Designing a small binder for a bacteriocin immunity protein

This site on a bacteriocin immunity protein from Bacilli mixes greasy and charged chemistry. Leucines lie among acidic side chains on its helices, with a lysine nearby and a methionine and histidine on the N-terminal loop. How can a helical, 77-residue binder cover the nonpolar surface without stranding the charges?

Target sequence: MHLSIQNQLTLLHDLLDEQITYKKVSIDEYKQIKKLVQSIITNRDVEGELLNILPEIYYYGIKGENAQSYFAHITENEQKIKRWLRMINQVKLHQSG

Starting binder: DLLEVVIEDAEEHEGEMSEDDPVFYAHTLERLLRRAKREGEFDERQRRRAVAILQRLIKRFPGNKKLREALRKIRAL

Co-folded model of the target and the binder:
């Protein structure tokens, strides 16, 4: 994947934000989340705070792929997702400044 | 414009993609084009560029049914 780290973070934020906004997701979107996390984690330019939440986001994707109810999976994790979105935004602002 | 960024990246780097990358780009392009249509921002030129990307990727990865499915869905938008 050749997207910049900033664009990968923007895509990851976009995917997660859309899920909590519409309470809707497809299995392909969980796969996209996992792919982005794997790519971001291998990028050494990422700050340690983001590295702390990326494994959590990856596990959210794994559990989502195996969830019997996507709506339940989103709602049970909504506070975690909001926290991840704030952290992603903080990293994006810091790196652009 | 996130859709334009993804299109440009795919156009520039499609020759370097491994087996897992084409599906990611196909699904991302489909998702972003569908959202553009839902939001009234659909650009036919962007659809045509995404179709061209997928046609070239299908030629390089002919056994990947997910690419063909994404192409069909993008054409139907």
């Amino acid at each position: 994947m050749h997207l910049s780290i900033q664009n990968q973070l923007t895509l990851l934020h976009d995917l997660l934000d859309e899920q909590i906004t519409y309470k809707k997701v497809s299995i392909d979107e969980y796969k996209q989340i996992k792919k982005l996390v794997q790519s971001i984690i291998t990028n050494r330019d990422v700050e340690g705070e983001l590295l702390n939440i990326l494994p959590e986001i990856y596990y959210y994707g794994i559990k989502g792929e195996n969830a019997q109810s996507y709506f339940a999976h989103i709602t049970e994790n909504e506070q975690k997702i909001k926290r991840w979105l704030r952290m992603i935004n903080q990293v994006k602002l810091h790196q652009s400044g | 414009d996130l859709l334009e960024v993804v299109i440009e990246d795919a156009e520039e780097h499609e020759g370097e993609m491994s087996e897992d990358d084409p599906v990611f780009y196909a699904h991302t392009l489909e998702r972003l084009l569908r959202r553009a249509k839902r939001e009234g921002e659909f650009d036919e030129r962007q659809r045509r560029r995404a179709v061209a990307i997928l046609q070239r990727l299908i030629k390089r990865f002919p056994g990947n049914k997910k690419l063909r499915e994404a192409l069909r869905k993008i054409r139907a938008l």

All structures and binding changes here are computational predictions, not observations. Each mutant is compared with the parent sequence, meaning the best design so far. Every edit is to the binder.

1. Could D9S, H27A and R35K boost binding to the target? No, they likely reduce it sharply. In the first helix, S9 hydrogen-bonds to the backbone of target H2, where D9 lay against H2 and L3. In the second, A27 keeps target Q32 but gives up D28, while K35 preserves the salt bridges to target D14 and E18. The binder shifts and its V6 leaves target L11, so the cost may lie in overall seating.

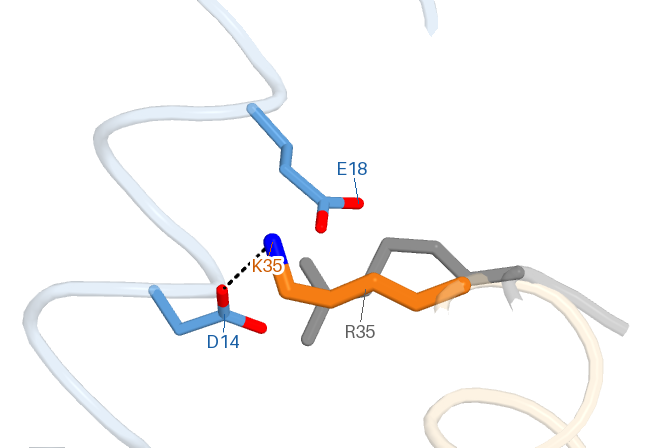
R35K beside target D14 and E18, with the old side chain gray, the new one orange and target residues blue. These views use one predicted model apiece and draw its polar contacts as dashes; the description keeps to bonds found in a majority of the models.

2. Are H13N, E16D and H27Y harmful or helpful to the complex? Very harmful, the prediction says. Binder H13 and loop residue E16 rest against target H2, and H27 against target D28 and Q32. The mutant cannot be placed reliably. Shorter side chains may fall short of H2, or tyrosine may crowd its neighbors.

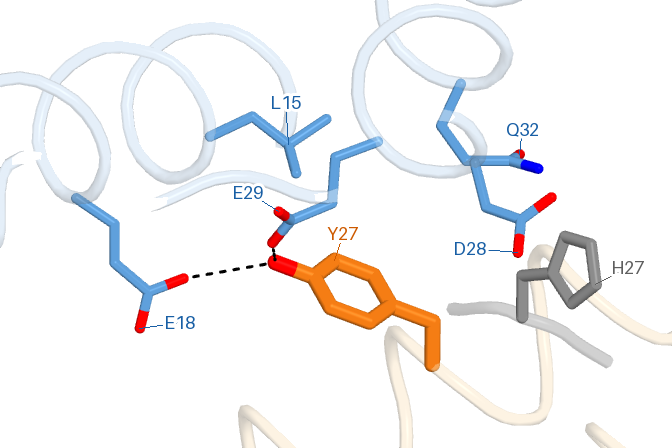
H27Y near target D28, E29 and Q32.

3. Do L2S, R31Y and R38K make the binder stick better? No, predicted binding is far worse, and no dependable arrangement emerges. Serine removes greasy cover from target T10 and L11, while tyrosine cannot replace the salt bridges from binder R31 to target D14 and E18. K38 keeps the charge that pairs with target E18, but has less reach.

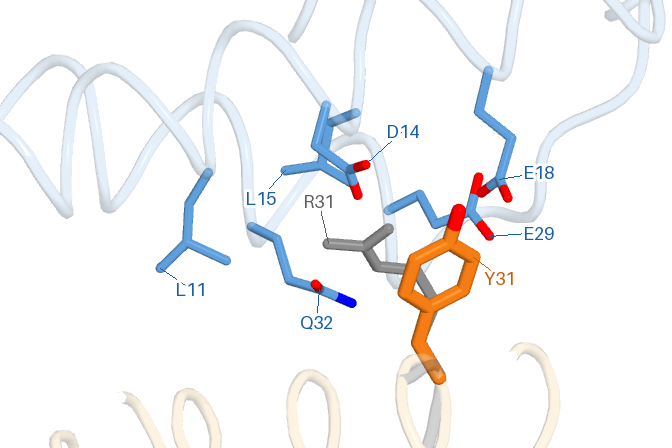
R31Y, overlaid on the parent's pose, near target D14, L15 and E18.

4. Would you expect E16K, R31Q and K66E to help the binder engage? No, they should hinder it greatly. Docking becomes uncertain. Glutamine removes the positive charge facing target D14 and E18, a plausible cost, but the other edits also reverse charges, beside target H2 and in the binder's fourth helix.

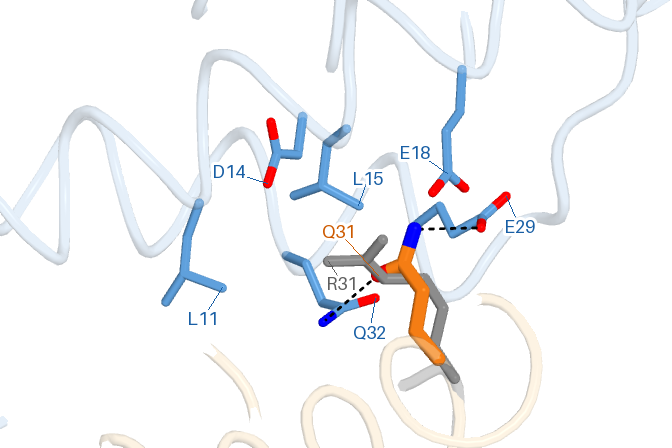
R31Q near target D14, E18 and E29.

5. Could H13Y, R35K and N64S strengthen binding? Yes, they likely do, and this mutant becomes the parent sequence. Where histidine touched only target H2, the larger Y13 also covers M1 and hydrogen-bonds to its backbone. Binder Y25 meets M1 too. K35 still pairs with target D14 and E18, although binder R31 lets go of E18, and loop residue S64 stays off the interface. Fuller coverage of the target's N-terminus may explain the gain.

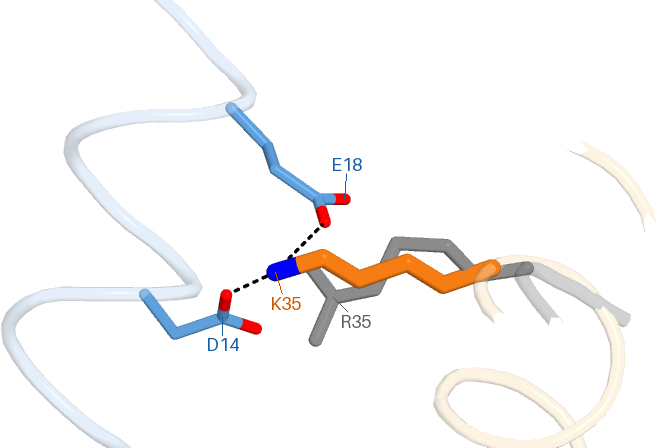
R35K beside target D14 and E18.

6. Are Y13H, E16A and R72E harmful or helpful? The model finds them very harmful. H13 hydrogen-bonds to target H2 but abandons M1, as does binder Y25. Alanine removes the hydrogen bond from E16 to H2, while position 72 has no lasting contact either way. A looser hold on the N-terminal loop is a plausible cause.

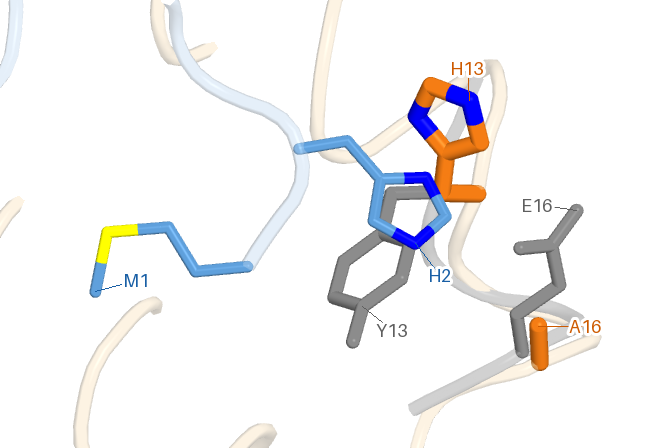
Y13H and E16A beside target M1 and H2.

7. Do L2F, V6A and D20A make the binder stick better? No, modelled binding is much worse, with no trustworthy placement. Binder L2 and V6 share target L11, and swapping them for a bulky ring and a methyl group may spoil that fit. D20A also removes a salt bridge from the second helix to target K35.

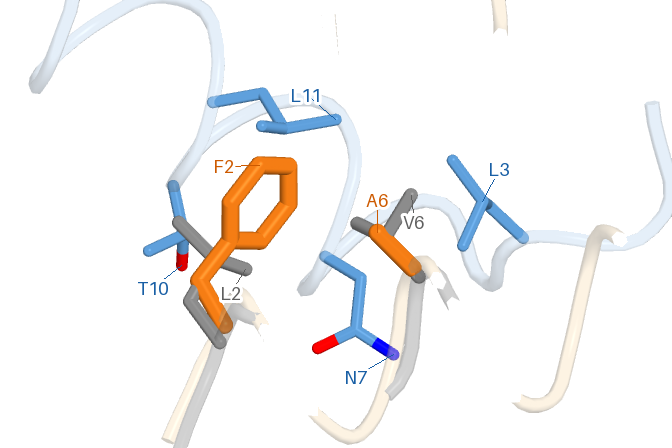
L2F and V6A, overlaid on the parent's pose, near target T10 and L11.

8. Would you expect Y13H, P22A and H27I to help engagement? No, they should hinder it. I27 adds target Q32 to the existing contact with D28, and position 22 stays clear of the target. However, binder residues 13 and 25 again lose target M1, and V6 loses target L11. These nonpolar contacts may outweigh the one gained.

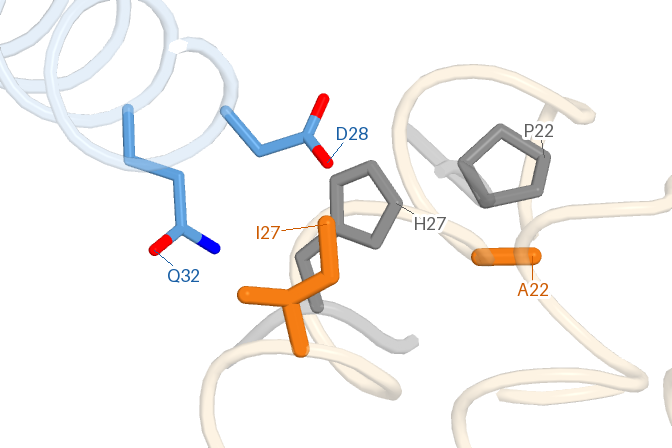
H27I and P22A, with target D28 and Q32.

9. Could L2A, R31Y and K35R boost binding? No, they likely cut it severely. The model settles on no clear complex. Arginine at 35 already paired with target D14 and E18 in the starting design, so suspicion falls on the others: alanine offers target T10 and L11 little surface, and tyrosine removes a charge facing target D14.

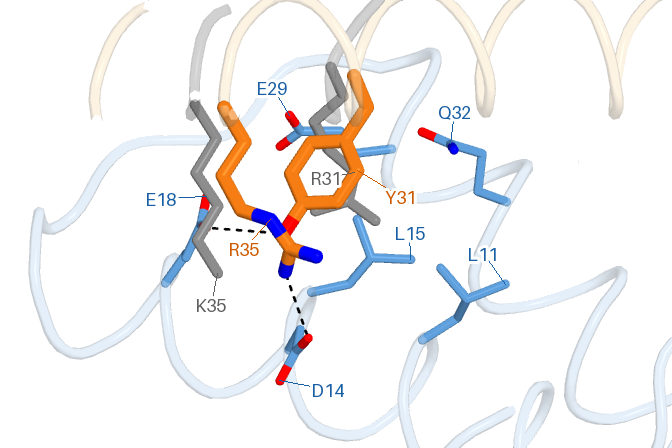
R31Y and K35R near target D14, L15 and E18.

10. Are L2P, D20H and K66R harmful or helpful? Very harmful, by prediction, and the binder's position is unresolved. Proline lacks leucine's reach toward target T10 and L11, while histidine gives up the negative charge facing target K35. Binder K66 only grazes target D28 and K31 at this stage, and arginine preserves its charge.

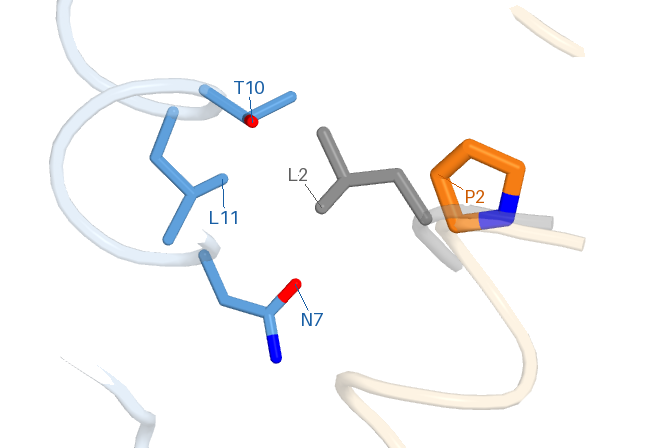
L2P, overlaid on the parent's pose, near target N7, T10 and L11.

11. Do F24Y, R31K and L32I make the binder stick better? No, computed binding is far worse. Conservative as they look, these second-helix edits leave no credible docking. Binder F24 nestles among target M1, Q32, K35 and L36, where a hydroxyl may not fit. Lysine may not match arginine's pairing with target D14 and packing against L15 and E29. Binder L32 merely skims target L11 and D14.

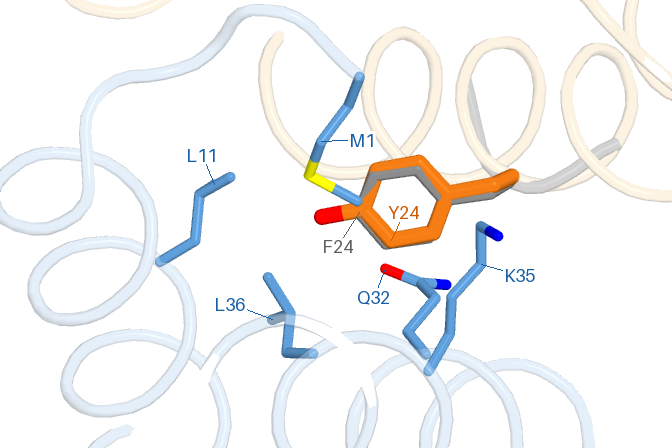
F24Y, overlaid on the parent's pose, among target M1, Q32, K35 and L36.

12. Would you expect L2I, Y25E and K66E to help engagement? No, they should hinder it badly. I2 keeps target T10 and L11 and adds N7. But E25 scarcely reaches target M1, which tyrosine covered, and E66 loses a faint contact with target D28 and K31. Binder Y13 and E16 also lose hydrogen bonds to the target's N-terminal loop, suggesting a weakened grip there.

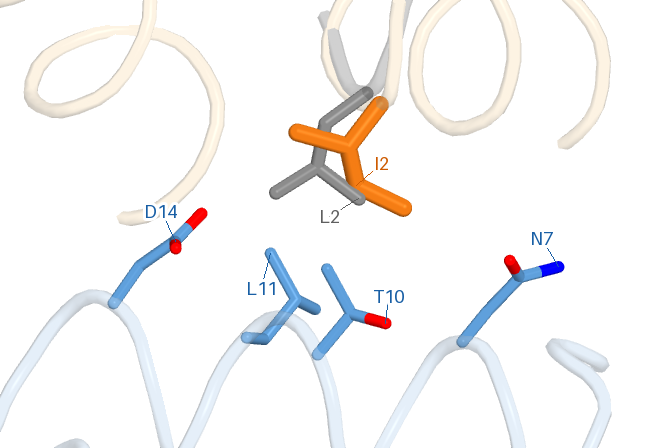
L2I beside target N7, T10 and L11.

13. Could L2M, Y13A and R38Q boost binding? No, they likely lower it greatly. M2 holds target T10 and L11 and gains N7, but A13 loses target M1 and only brushes H2. Neutral Q38 gives up arginine's salt bridge to target E18 and its contact with Y22, and binder D20 parts from target K35. These scattered losses probably add up.

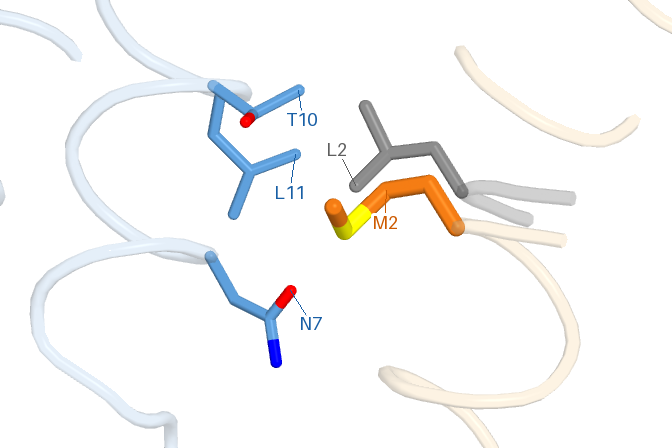
L2M beside target N7, T10 and L11.

14. Are H27A, Q55E and R68Q harmful or helpful? Helpful, the model predicts, and the parent sequence takes on these edits. A27 touches target Q32 in place of D28, while positions 55 and 68, in the third and fourth helices, stay off the interface. Binder D9 and E12 gain contacts with target H2 as Y13 and E16 lose hydrogen bonds to that loop. Alanine may leave useful room near target D28, which now pairs with binder K66. H27A also appeared in mutant 1, so context evidently matters.

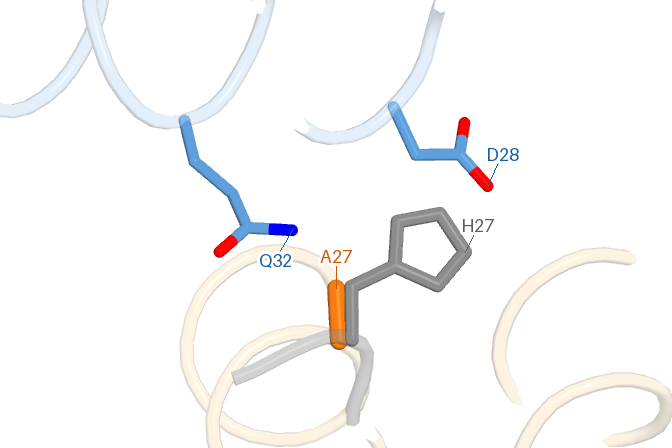
H27A beside target D28 and Q32.

15. Does K66H make the binder stick better? No, predicted binding is far worse. The salt bridge to target D28 becomes a hydrogen bond, and binder contacts around target H2 and L3 rearrange. Because this edit stands alone, the loss belongs to it. Histidine, shorter and mostly uncharged, is probably a poorer partner for aspartate.

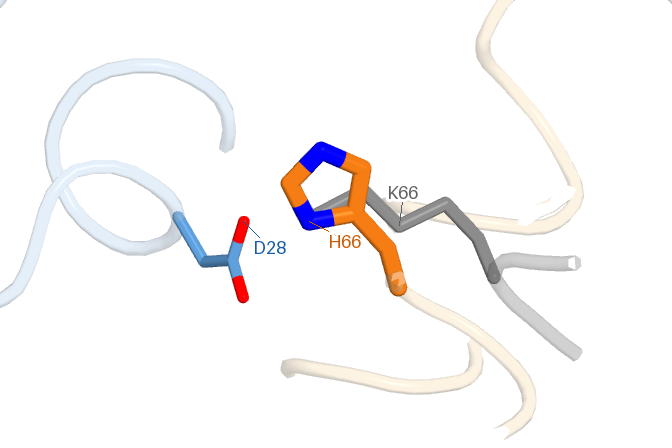
K66H beside target D28.

16. Would you expect A70T to help engagement? Yes, it should, and the edit joins the parent sequence. Neither alanine nor threonine at this fourth-helix position makes lasting contact with the target, and binder D21 even loses its hydrogen bond to the backbone of target M1. The contacts do not explain the gain.

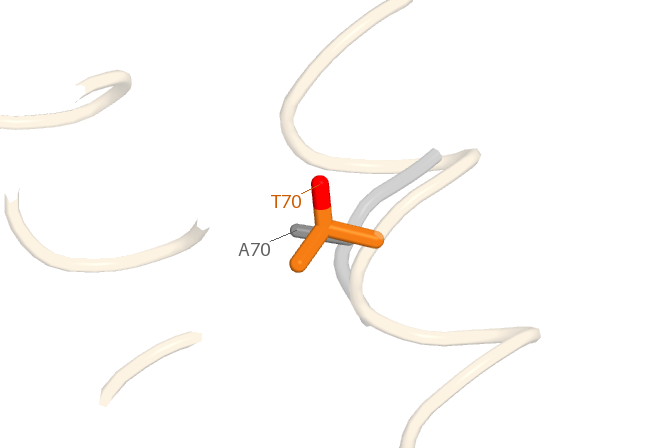
A70T, with no target residue close enough to draw.

17. Could L2M, R38E and K66H boost binding? No, they likely weaken it greatly. M2 again adds target N7 to T10 and L11. E38, however, loses target E18 and Y22, putting an acid where a base paired with E18. H66 again trades the salt bridge to target D28 for a hydrogen bond. Lost charge pairing is the likely explanation.

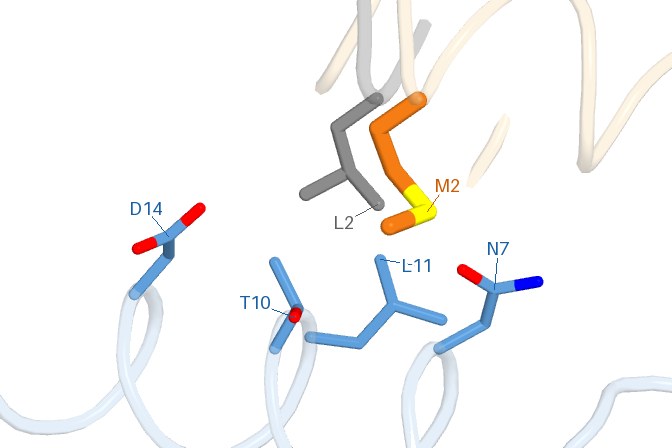
L2M near target N7, T10 and L11.

18. Are E12Q, A27M and L32A harmful or helpful? They are predicted to be harmful. Q12 loses target H2, and A32 loses leucine's light touch on target L11 and D14. M27 reaches target D28 as well as Q32, but binder V5 and V6 come away from target N7 and L11. Poorer seating of the first helix may be responsible.

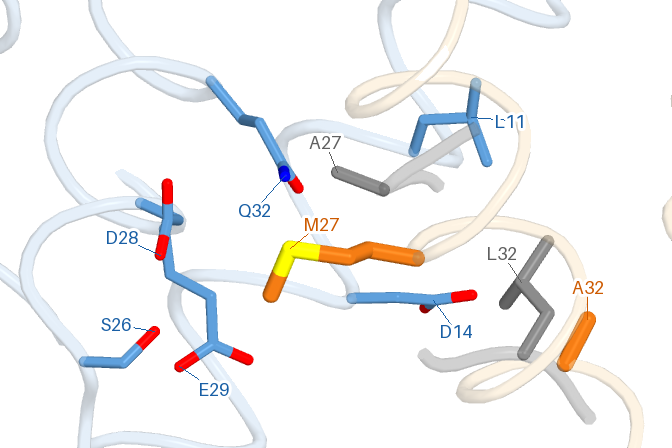
A27M and L32A near target L11, D14, D28 and Q32.

19. Do L2E, D20R and R38H make the binder stick better? No, expected binding is far worse, and no convincing complex forms in the model. Glutamate brings a charge toward greasy target L11, arginine faces the like charge of target K35, and histidine weakens the positive partner for target E18. Any of these could be costly.

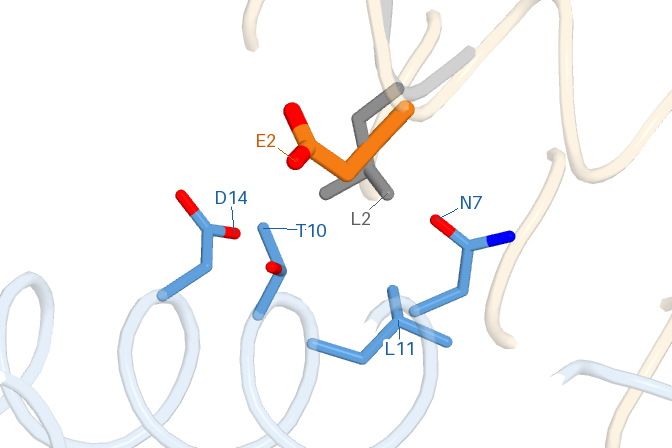
L2E, overlaid on the parent's pose, near target T10, L11 and D14.

The best design is mutant 16, which carries H13Y, H27A, R35K, Q55E, N64S, R68Q and A70T. Its modelled interface is confident, and it is predicted to bind far better than the starting design.

Final binder: DLLEVVIEDAEEYEGEMSEDDPVFYAATLERLLRKAKREGEFDERQRRRAVAILERLIKRFPGSKKLQETLRKIRAL

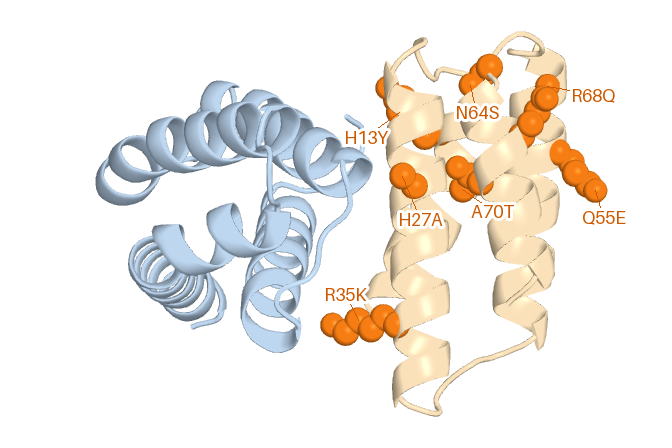
The final complex, with the target pale blue, the binder pale orange and side chains that differ from the start as orange spheres.

What does this target want? The predictions favor a nonpolar core flanked by matched charges. Binder L2, V6 and T28 cover target L11, and F24 sits among target M1, Q32, K35 and L36. The target's N-terminal loop appears to suit tyrosines at binder positions 13 and 25, supported by D9 and E12. Small alanine at 27 meets target Q32.

The favored charges are positive at binder R31, K35 and R38, facing target D14 and E18, and at K66, facing target D28. Acidic binder D20 and D21 pair with target K35. One possible flaw remains, since binder E39 lies near the like charge of target E18.

The predictions discourage removing or reversing the paired charges, replacing L2, F24 or R31, shrinking either tyrosine, and enlarging position 27. Most of this evidence comes from combined edits. Only the cost of K66H and the unexplained benefit of A70T are established in isolation, and those too are computed.